Biochemist: The target is a DNA methyltransferase: MDEIAVERVLRIVELVPAARVVAYGTVGAVADCSPRYVGRVMREFGSNVTWWRVVNAAGILPPEIFARARIHWEDEGTPHSHDRVERVAFVDVDELDELWRTHGIEPKCG

The starting antibody Fv is: VH: EVQLVQSGAEVKKPGSSVKVSCKASGYTFTKYPISWVRQAPGQGLEWMGEIDPKYDTTYYAQKFQGRVTITADESTSTAYMELSSLRSEDTAVYYCARYEVLSNVFEYWGQGTLVTVSS VL: NFMLTQPHSVSESPGKTVTISCTRSSGSIVTHFVQWYQQRPGSAPTTVIYRYSERPSGVPDRFSGSIDSSSNSASLTISGLKTEDEADYYCQSDDDIDEGYVFGGGTKLTVL

Predicted starting complex, target first:
Amino acid sequence: MDEIAVERVLRIVELVPAARVVAYGTVGAVADCSPRYVGRVMREFGSNVTWWRVVNAAGILPPEIFARARIHWEDEGTPHSHDRVERVAFVDVDELDELWRTHGIEPKCG
Amino acid sequence: EVQLVQSGAEVKKPGSSVKVSCKASGYTFTKYPISWVRQAPGQGLEWMGEIDPKYDTTYYAQKFQGRVTITADESTSTAYMELSSLRSEDTAVYYCARYEVLSNVFEYWGQGTLVTVSS
Amino acid sequence: NFMLTQPHSVSESPGKTVTISCTRSSGSIVTHFVQWYQQRPGSAPTTVIYRYSERPSGVPDRFSGSIDSSSNSASLTISGLKTEDEADYYCQSDDDIDEGYVFGGGTKLTVL
């Protein structure tokens, strides 16, 4: 994987506020990569970032990490139903892009 | 050069199964997912599913869930698609295609395999 | 699950410009890259545009891609039409990692 693209994804994910979540496609739009690439980055490198704030468009995470994610959602007060995060908690592309432009640090080569 | 070479045309009866192979060469087989896409005569392209050999995971389009099985054999660099309970509507050209994750595109396609389902 | 809607056919004369639309039914076009493929009869599809607007090596610069967030659509524009551009064109996009890929219904381009 491209190390700069990986780091950009991870830094963008870390900007998602508590009690909020973002879809893989929304991260990808700001990071200039596909939702599938974001999913690969989160699977391989996501353990040390706020991975529970990155969900699919339905508000769901893979079943094997779902129980761990729910603990975080309850801790943060993330609006969720029995099996998914609620739409009101989603950060859209414009809001995430603003967070990135305002607070983000572009990864450097080398 | 990257190549995807598929098995030959098949004629099948309704109710049977078909298994199409896709032998990959010119790259590290586990680095890229392989998808299967079909095209009925005079019709458009229809994605069926894929296998991601790096994570050993499969994804299926809802329409084919329960009838399609996609597998891969790393030792021969070959992906397979098996479609069961064949009907006349399954008559199509079946393509394998390699997905380029960083480019978000099906860059390389097999030559296609015609499967004809007739009585 | 979403659909990509394309016009069934378009036609235009050599030297002119044609635009083929691709409208996404649900989810946002701005968060899901769109690719465009050309398919000639009897052949596998080939890529003409990826990631909304990027051209693979060897694709002429008269092929261009764009999106319009207000109509939730992507467009393939082919300028300076040549008879060799006569083919079927498909847009393609994805959803999140759990739902796979969708192709548009295809557009037959006739160059008169």

Structural biologist: All the structures and binding outcomes we discuss come from computation, not from experiment.

Biochemist: With each chain numbered sequentially, what does light D94Y do in CDR-L3?

Structural biologist: It comes out far ahead in the prediction and becomes the current lead. Both aspartate and tyrosine rest against target P35, but the antibody shifts. The backbones of heavy T30 and K31 now hydrogen-bond to target R40, and heavy K54 leans on it, while contacts with target G25, C33 and S34 are lost. The benefit may come from this repositioning more than from the ring itself.

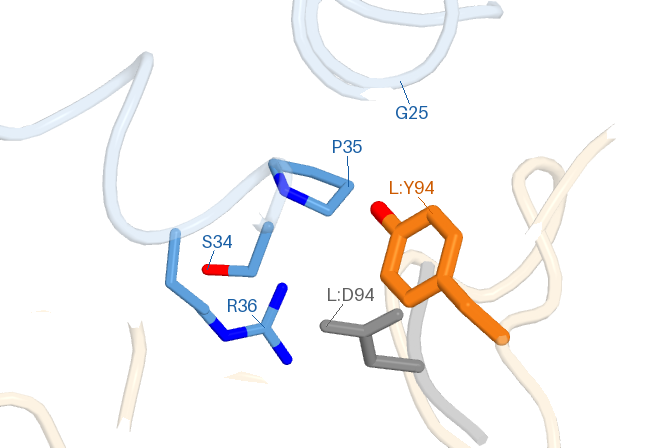
Light D94Y, with the old side chain gray, the new one orange, and target G25, S34, P35 and R36 blue. In every panel, a dashed line is a polar contact in that particular model; the text follows the consensus of the predictions, so the two can differ.

Biochemist: What about light T31F, in CDR-L1?

Structural biologist: This candidate is expected to be a much weaker binder. The threonine only grazes target A29, and with phenylalanine the antibody cannot be placed reliably. A rigid ring may fit poorly there, though that is a guess.

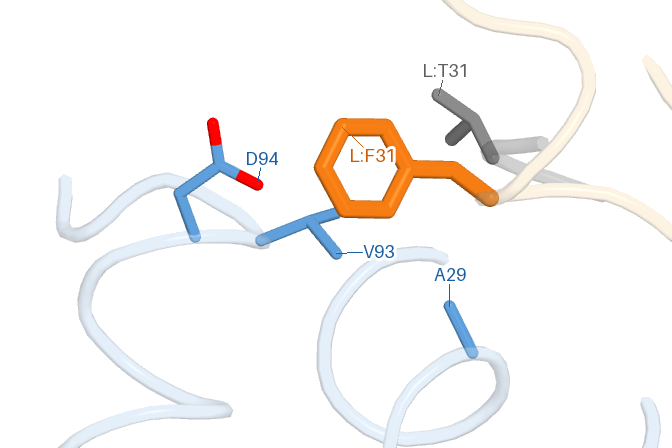
Light T31F laid onto the earlier design's pose, near target A29, V93 and D94.

Biochemist: And light E99S, in CDR-L3?

Structural biologist: The calculation strongly disfavors it. The glutamate hydrogen-bonds to target R36 through its backbone, which serine could also do, yet no dependable complex emerges. The contacts don't explain the loss.

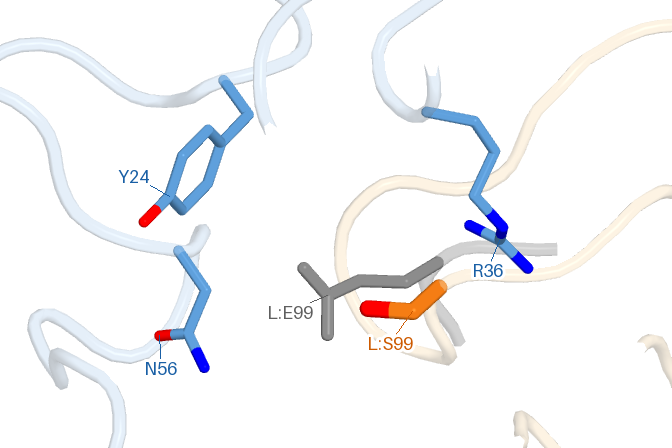
Light E99S with target Y24, R36 and N56.

Biochemist: How does light E99Y fare?

Structural biologist: It is also predicted to diminish binding sharply, so the glutamate stays. The model gives no trustworthy placement, leaving the fate of the backbone bond to target R36 unknown.

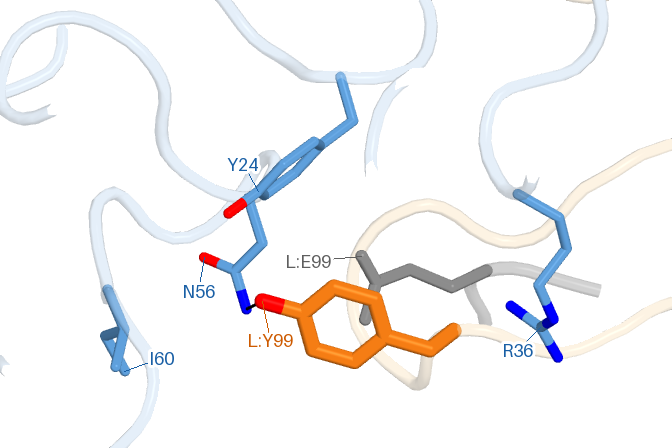
Light E99Y with target Y24, R36, N56 and I60.

Biochemist: What happens with light V30R, in CDR-L1?

Structural biologist: That mutation is predicted to boost binding, and it is carried forward. Valine has no lasting contact with the target, whereas the longer arginine just reaches target D94. The touch is faint, but attraction between opposite charges is a plausible reason.

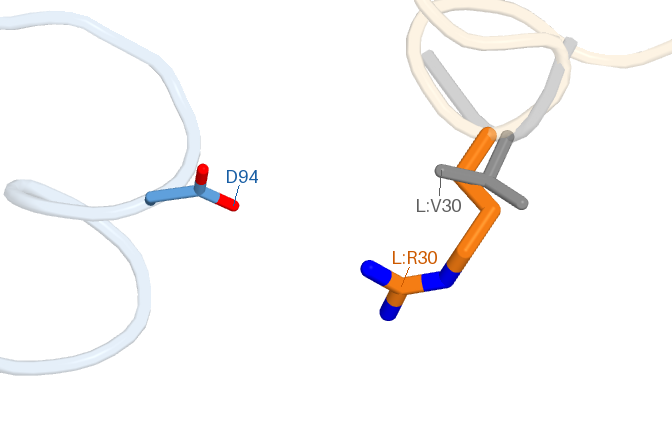
Light V30R with target D94.

Biochemist: Suppose heavy Y32F, D52T and Y59S are combined with light F33Y.

Structural biologist: The combination comes out far behind in the prediction and is dropped. In the current lead, heavy Y32 in CDR-H1 brushes target R40. In CDR-H2, heavy D52 forms a salt bridge with that arginine and heavy Y59 lies against target R36, while light F33 in CDR-L1 meets target D32. The candidate has no reliable pose. Removing the acid beside R40 is a reasonable suspect, but no mutation can be blamed individually.

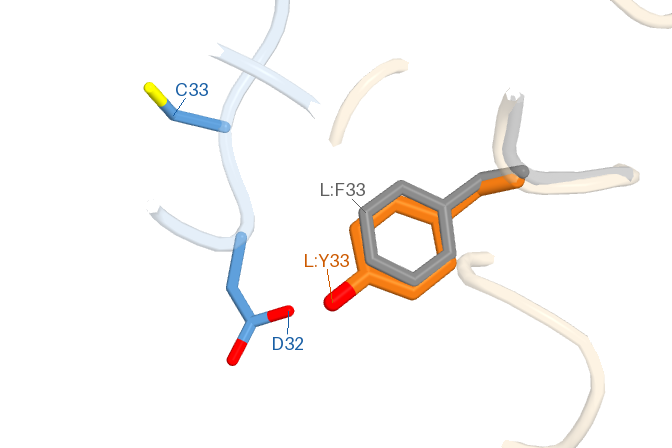
Light F33Y laid onto the earlier design's pose, beside target D32 and C33.

Biochemist: What about heavy K54E, Y99L and N104T together with light E99Y?

Structural biologist: This candidate is expected to be a stronger binder and takes over as the current lead. In CDR-H2, heavy K54 pairs with target E44 but lies against the positive target R40; glutamate instead forms a salt bridge with R40. In CDR-H3, heavy Y99 contacts target S34 and R36, while leucine only skims R36. Heavy N104 touches target S34 and hydrogen-bonds to its backbone, while threonine sits against R36. Light Y99 gives up the glutamate's backbone bond and finds no steady partner.

The pose also moves. Heavy D52 gains a salt bridge to target R36, heavy V101 meets target R40, and heavy L102 bonds backbone to backbone with target S34. Heavy T30 and K31 release R40, and heavy Y59 leaves R36. More negative charge facing these arginines makes chemical sense, but the credit belongs to the whole set, even though light E99Y alone is strongly disfavored in the earlier background.

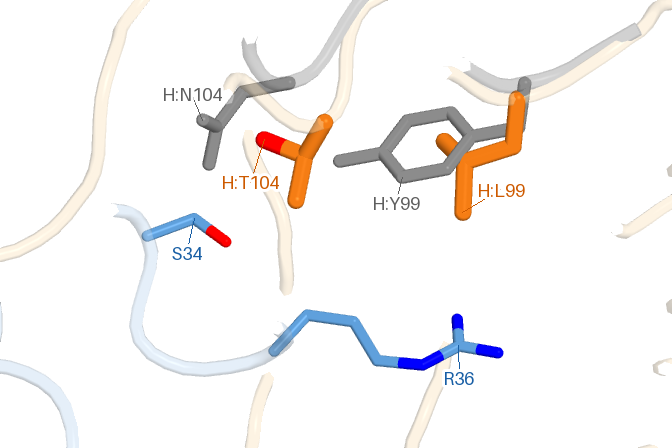
Heavy N104T and Y99L near target S34 and R36, with the old binder laid onto the new pose.

Biochemist: What does heavy L102R do in CDR-H3?

Structural biologist: It is predicted to be harmless but no help, so leucine stays. Either residue lies against target Y37 and keeps the backbone bond to target S34. Arginine adds a salt bridge to target D2, while heavy T104 loses touch with target R36. The shared contacts may be the ones that matter.

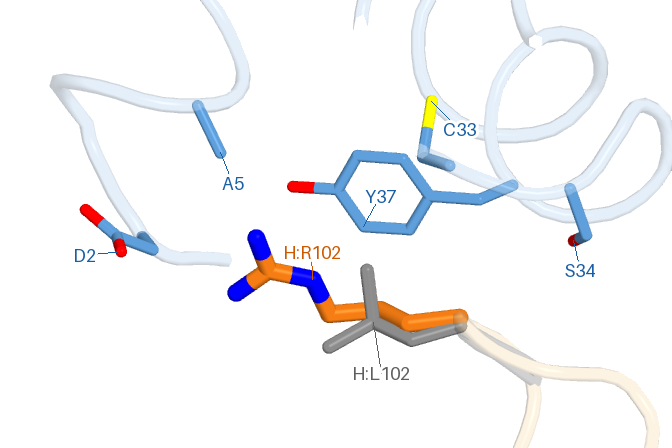
Heavy L102R with target D2, A5, C33, S34 and Y37.

Biochemist: And light Y94D, which puts the aspartate back?

Structural biologist: The calculation favors it, and this becomes the current lead. Tyrosine contacts target P35 and R36, and aspartate only P35. However, light Y99 now settles against R36 and hydrogen-bonds to it, and light D96 meets target A57. Heavy T104 leaves R36 and light H32 leaves P35. Perhaps the smaller residue makes room for light Y99, which the starting antibody lacks. The preference at light 94 appears to depend on its surroundings.

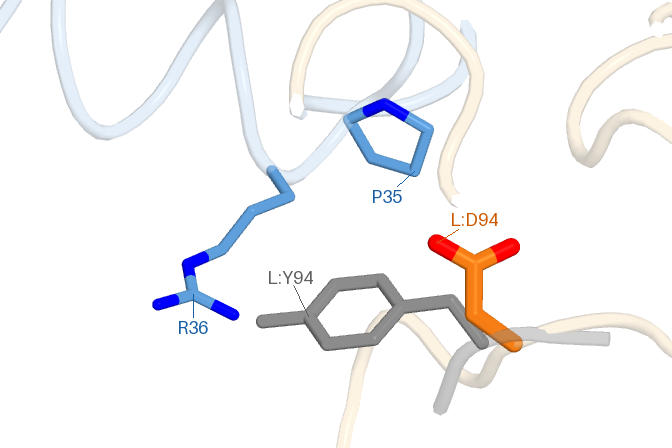
Light Y94D with target P35 and R36.

Biochemist: How does light T31R compare?

Structural biologist: It comes out about level in the prediction, and threonine is retained. Arginine keeps the contact with target G25 and extends to T26 and V93. Light F33 picks up target D32, and light D96 trades target A57 for P35 and a bond to the G25 backbone. Touching more of the target brings no clear advantage here.

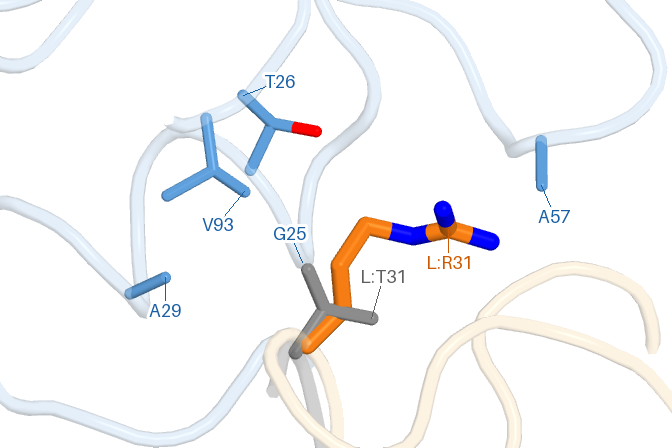
Light T31R with target G25, T26, A29, A57 and V93.

Biochemist: What of heavy Y55N with light D96S, I97L and Y99K?

Structural biologist: Together they are predicted to be very harmful, and none is kept. Heavy Y55 in CDR-H2 lies across target R40, R43 and E44 and hydrogen-bonds to E44; asparagine holds none of these. In CDR-L3, light S96 scarcely reaches target A57, although light L97 keeps A57 and adds A58. Light K99 loses the tyrosine's hydrogen bond and close fit with target R36, and brings a like charge toward it. Heavy L102 gains target C33, while heavy E54 nears the similarly charged target E44. Losing the tyrosines probably matters, but their effects are not isolated.

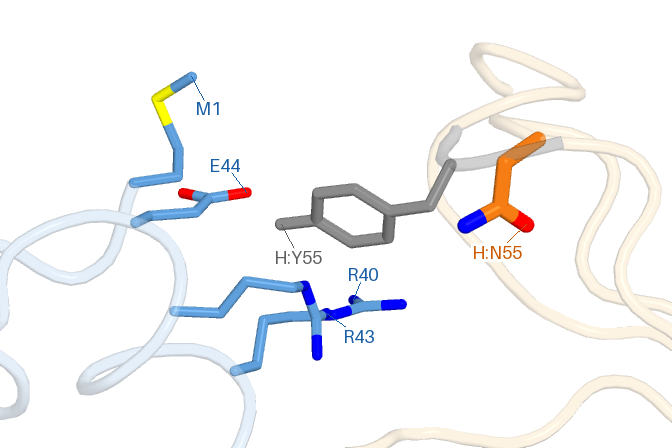
Heavy Y55N with target M1, R40, R43 and E44.

Biochemist: What does light F33Y do on its own?

Structural biologist: Predicted binding is essentially unchanged, so phenylalanine remains. Both rings rest on target C33 and S34. The hydroxyl adds hydrogen bonds to target D32 and the backbones of D32 and C33, and light R51 also bonds to the D32 backbone. Those gains may be offset by the cost of stripping water from polar groups, or by heavy E54 approaching target E44.

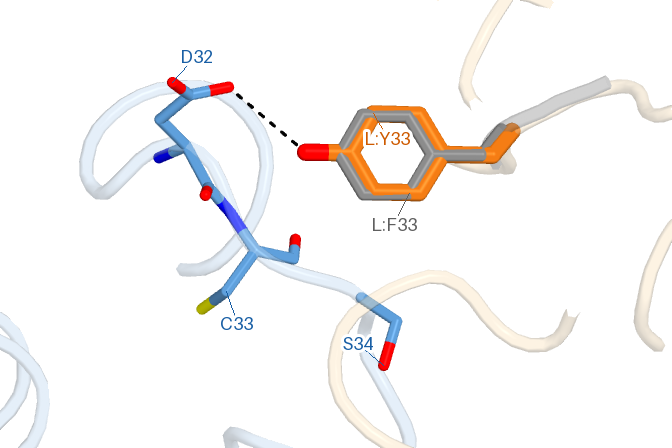
Light F33Y with target D32, C33 and S34.

Biochemist: And light Y101Q, in CDR-L3?

Structural biologist: The calculation neither favors nor disfavors it, and the current lead stands. Glutamine loses the tyrosine's hydrogen bond to target R36, as does light Y99. Light D96 leaves target A57 and heavy E54 nears target E44, while heavy L102 gains target C33 and light F33 gains target D32. The bonds to R36 seem dispensable, perhaps because the heavy-chain acids still hold it.

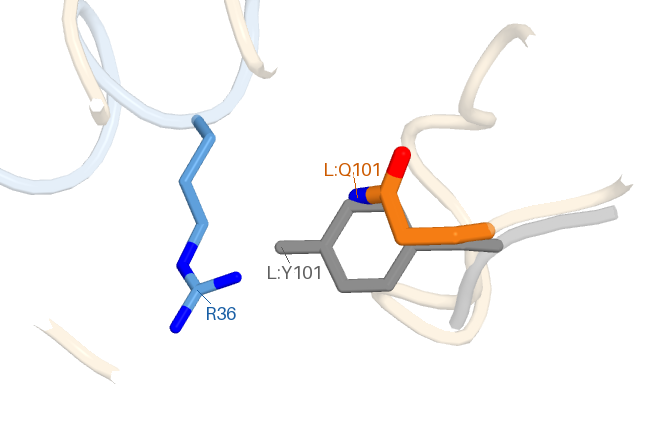
Light Y101Q with target R36.

Biochemist: What about light Y101W?

Structural biologist: Tryptophan is expected to give a far weaker binder and is not adopted. It loses the hydrogen bond and hardly touches target R36. Since glutamine loses that bond without penalty, the bulk of the indole is a likelier cause, though the contacts don't establish it.

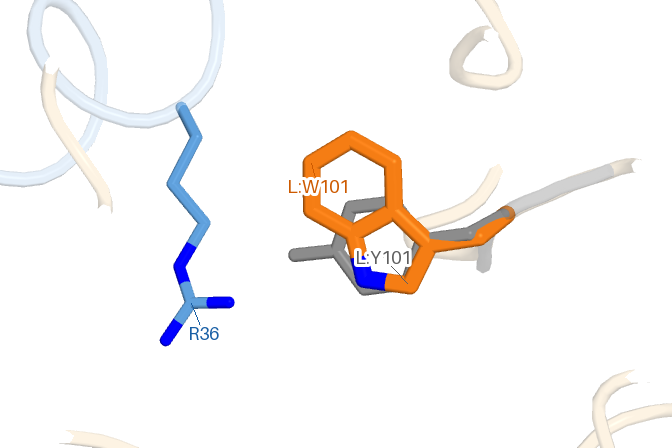
Light Y101W with target R36.

Biochemist: How does light D96M fare in the same loop?

Structural biologist: It comes out behind in the prediction, so aspartate stays. Aspartate sits against target A57, whereas methionine finds no stable contact. Heavy L102 gains target C33, light R51 bonds to the target D32 backbone, and heavy E54 approaches target E44. Those changes, and the loss of A57, also occur in neutral candidates, so they don't explain the result. A short polar residue may simply suit this loop better.

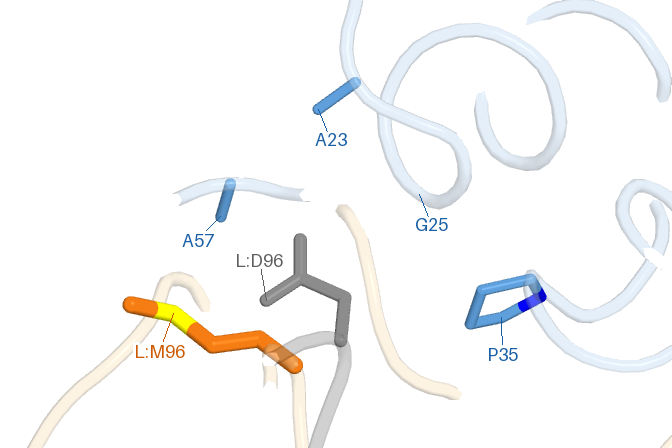
Light D96M with target A23, G25, P35 and A57.

Biochemist: Which candidate ranks highest overall?

Structural biologist: The one carrying heavy K54E, Y99L and N104T with light V30R and E99Y, and the original aspartate at light 94. It is expected to be a much stronger binder than the start, and its interface is modelled with confidence. Its sequence is: VH: EVQLVQSGAEVKKPGSSVKVSCKASGYTFTKYPISWVRQAPGQGLEWMGEIDPEYDTTYYAQKFQGRVTITADESTSTAYMELSSLRSEDTAVYYCARLEVLSTVFEYWGQGTLVTVSS VL: NFMLTQPHSVSESPGKTVTISCTRSSGSIRTHFVQWYQQRPGSAPTTVIYRYSERPSGVPDRFSGSIDSSSNSASLTISGLKTEDEADYYCQSDDDIDYGYVFGGGTKLTVL

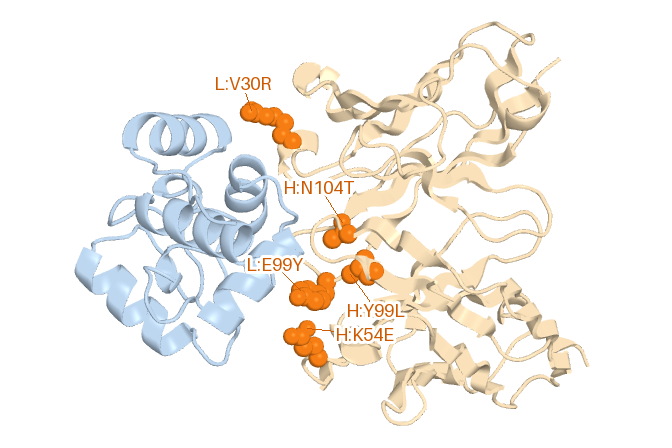
The whole final complex, with the target pale blue, the binder pale orange, and side chains that differ from the start as orange spheres.

Biochemist: So what does this target want from a binder?

Structural biologist: The predictions favor acids at heavy 50, 52 and 54 around target R36 and R40, flanked by tyrosines at heavy 55 and light 99, although the support comes from contacts and grouped mutations. Hydrophobic heavy V101 and L102 cover target Y37 while their backbones bond to target S34, and arginine serves equally at heavy 102. At the edge, arginine is favored at light 30, where it pairs with target D94. Light R51 pairs with target D32, and light 33 accepts phenylalanine or tyrosine against target C33 and S34.

The predictions argue against phenylalanine at light 31, tryptophan at light 101, methionine at light 96, and combinations that strip acids or tyrosines from around the target's arginines. Extra peripheral contacts often bring no computed gain. Light 94 and 99 are best judged together with the heavy chain: tyrosine and glutamate, respectively, are favored in the earlier setting, while the top candidate has aspartate and tyrosine.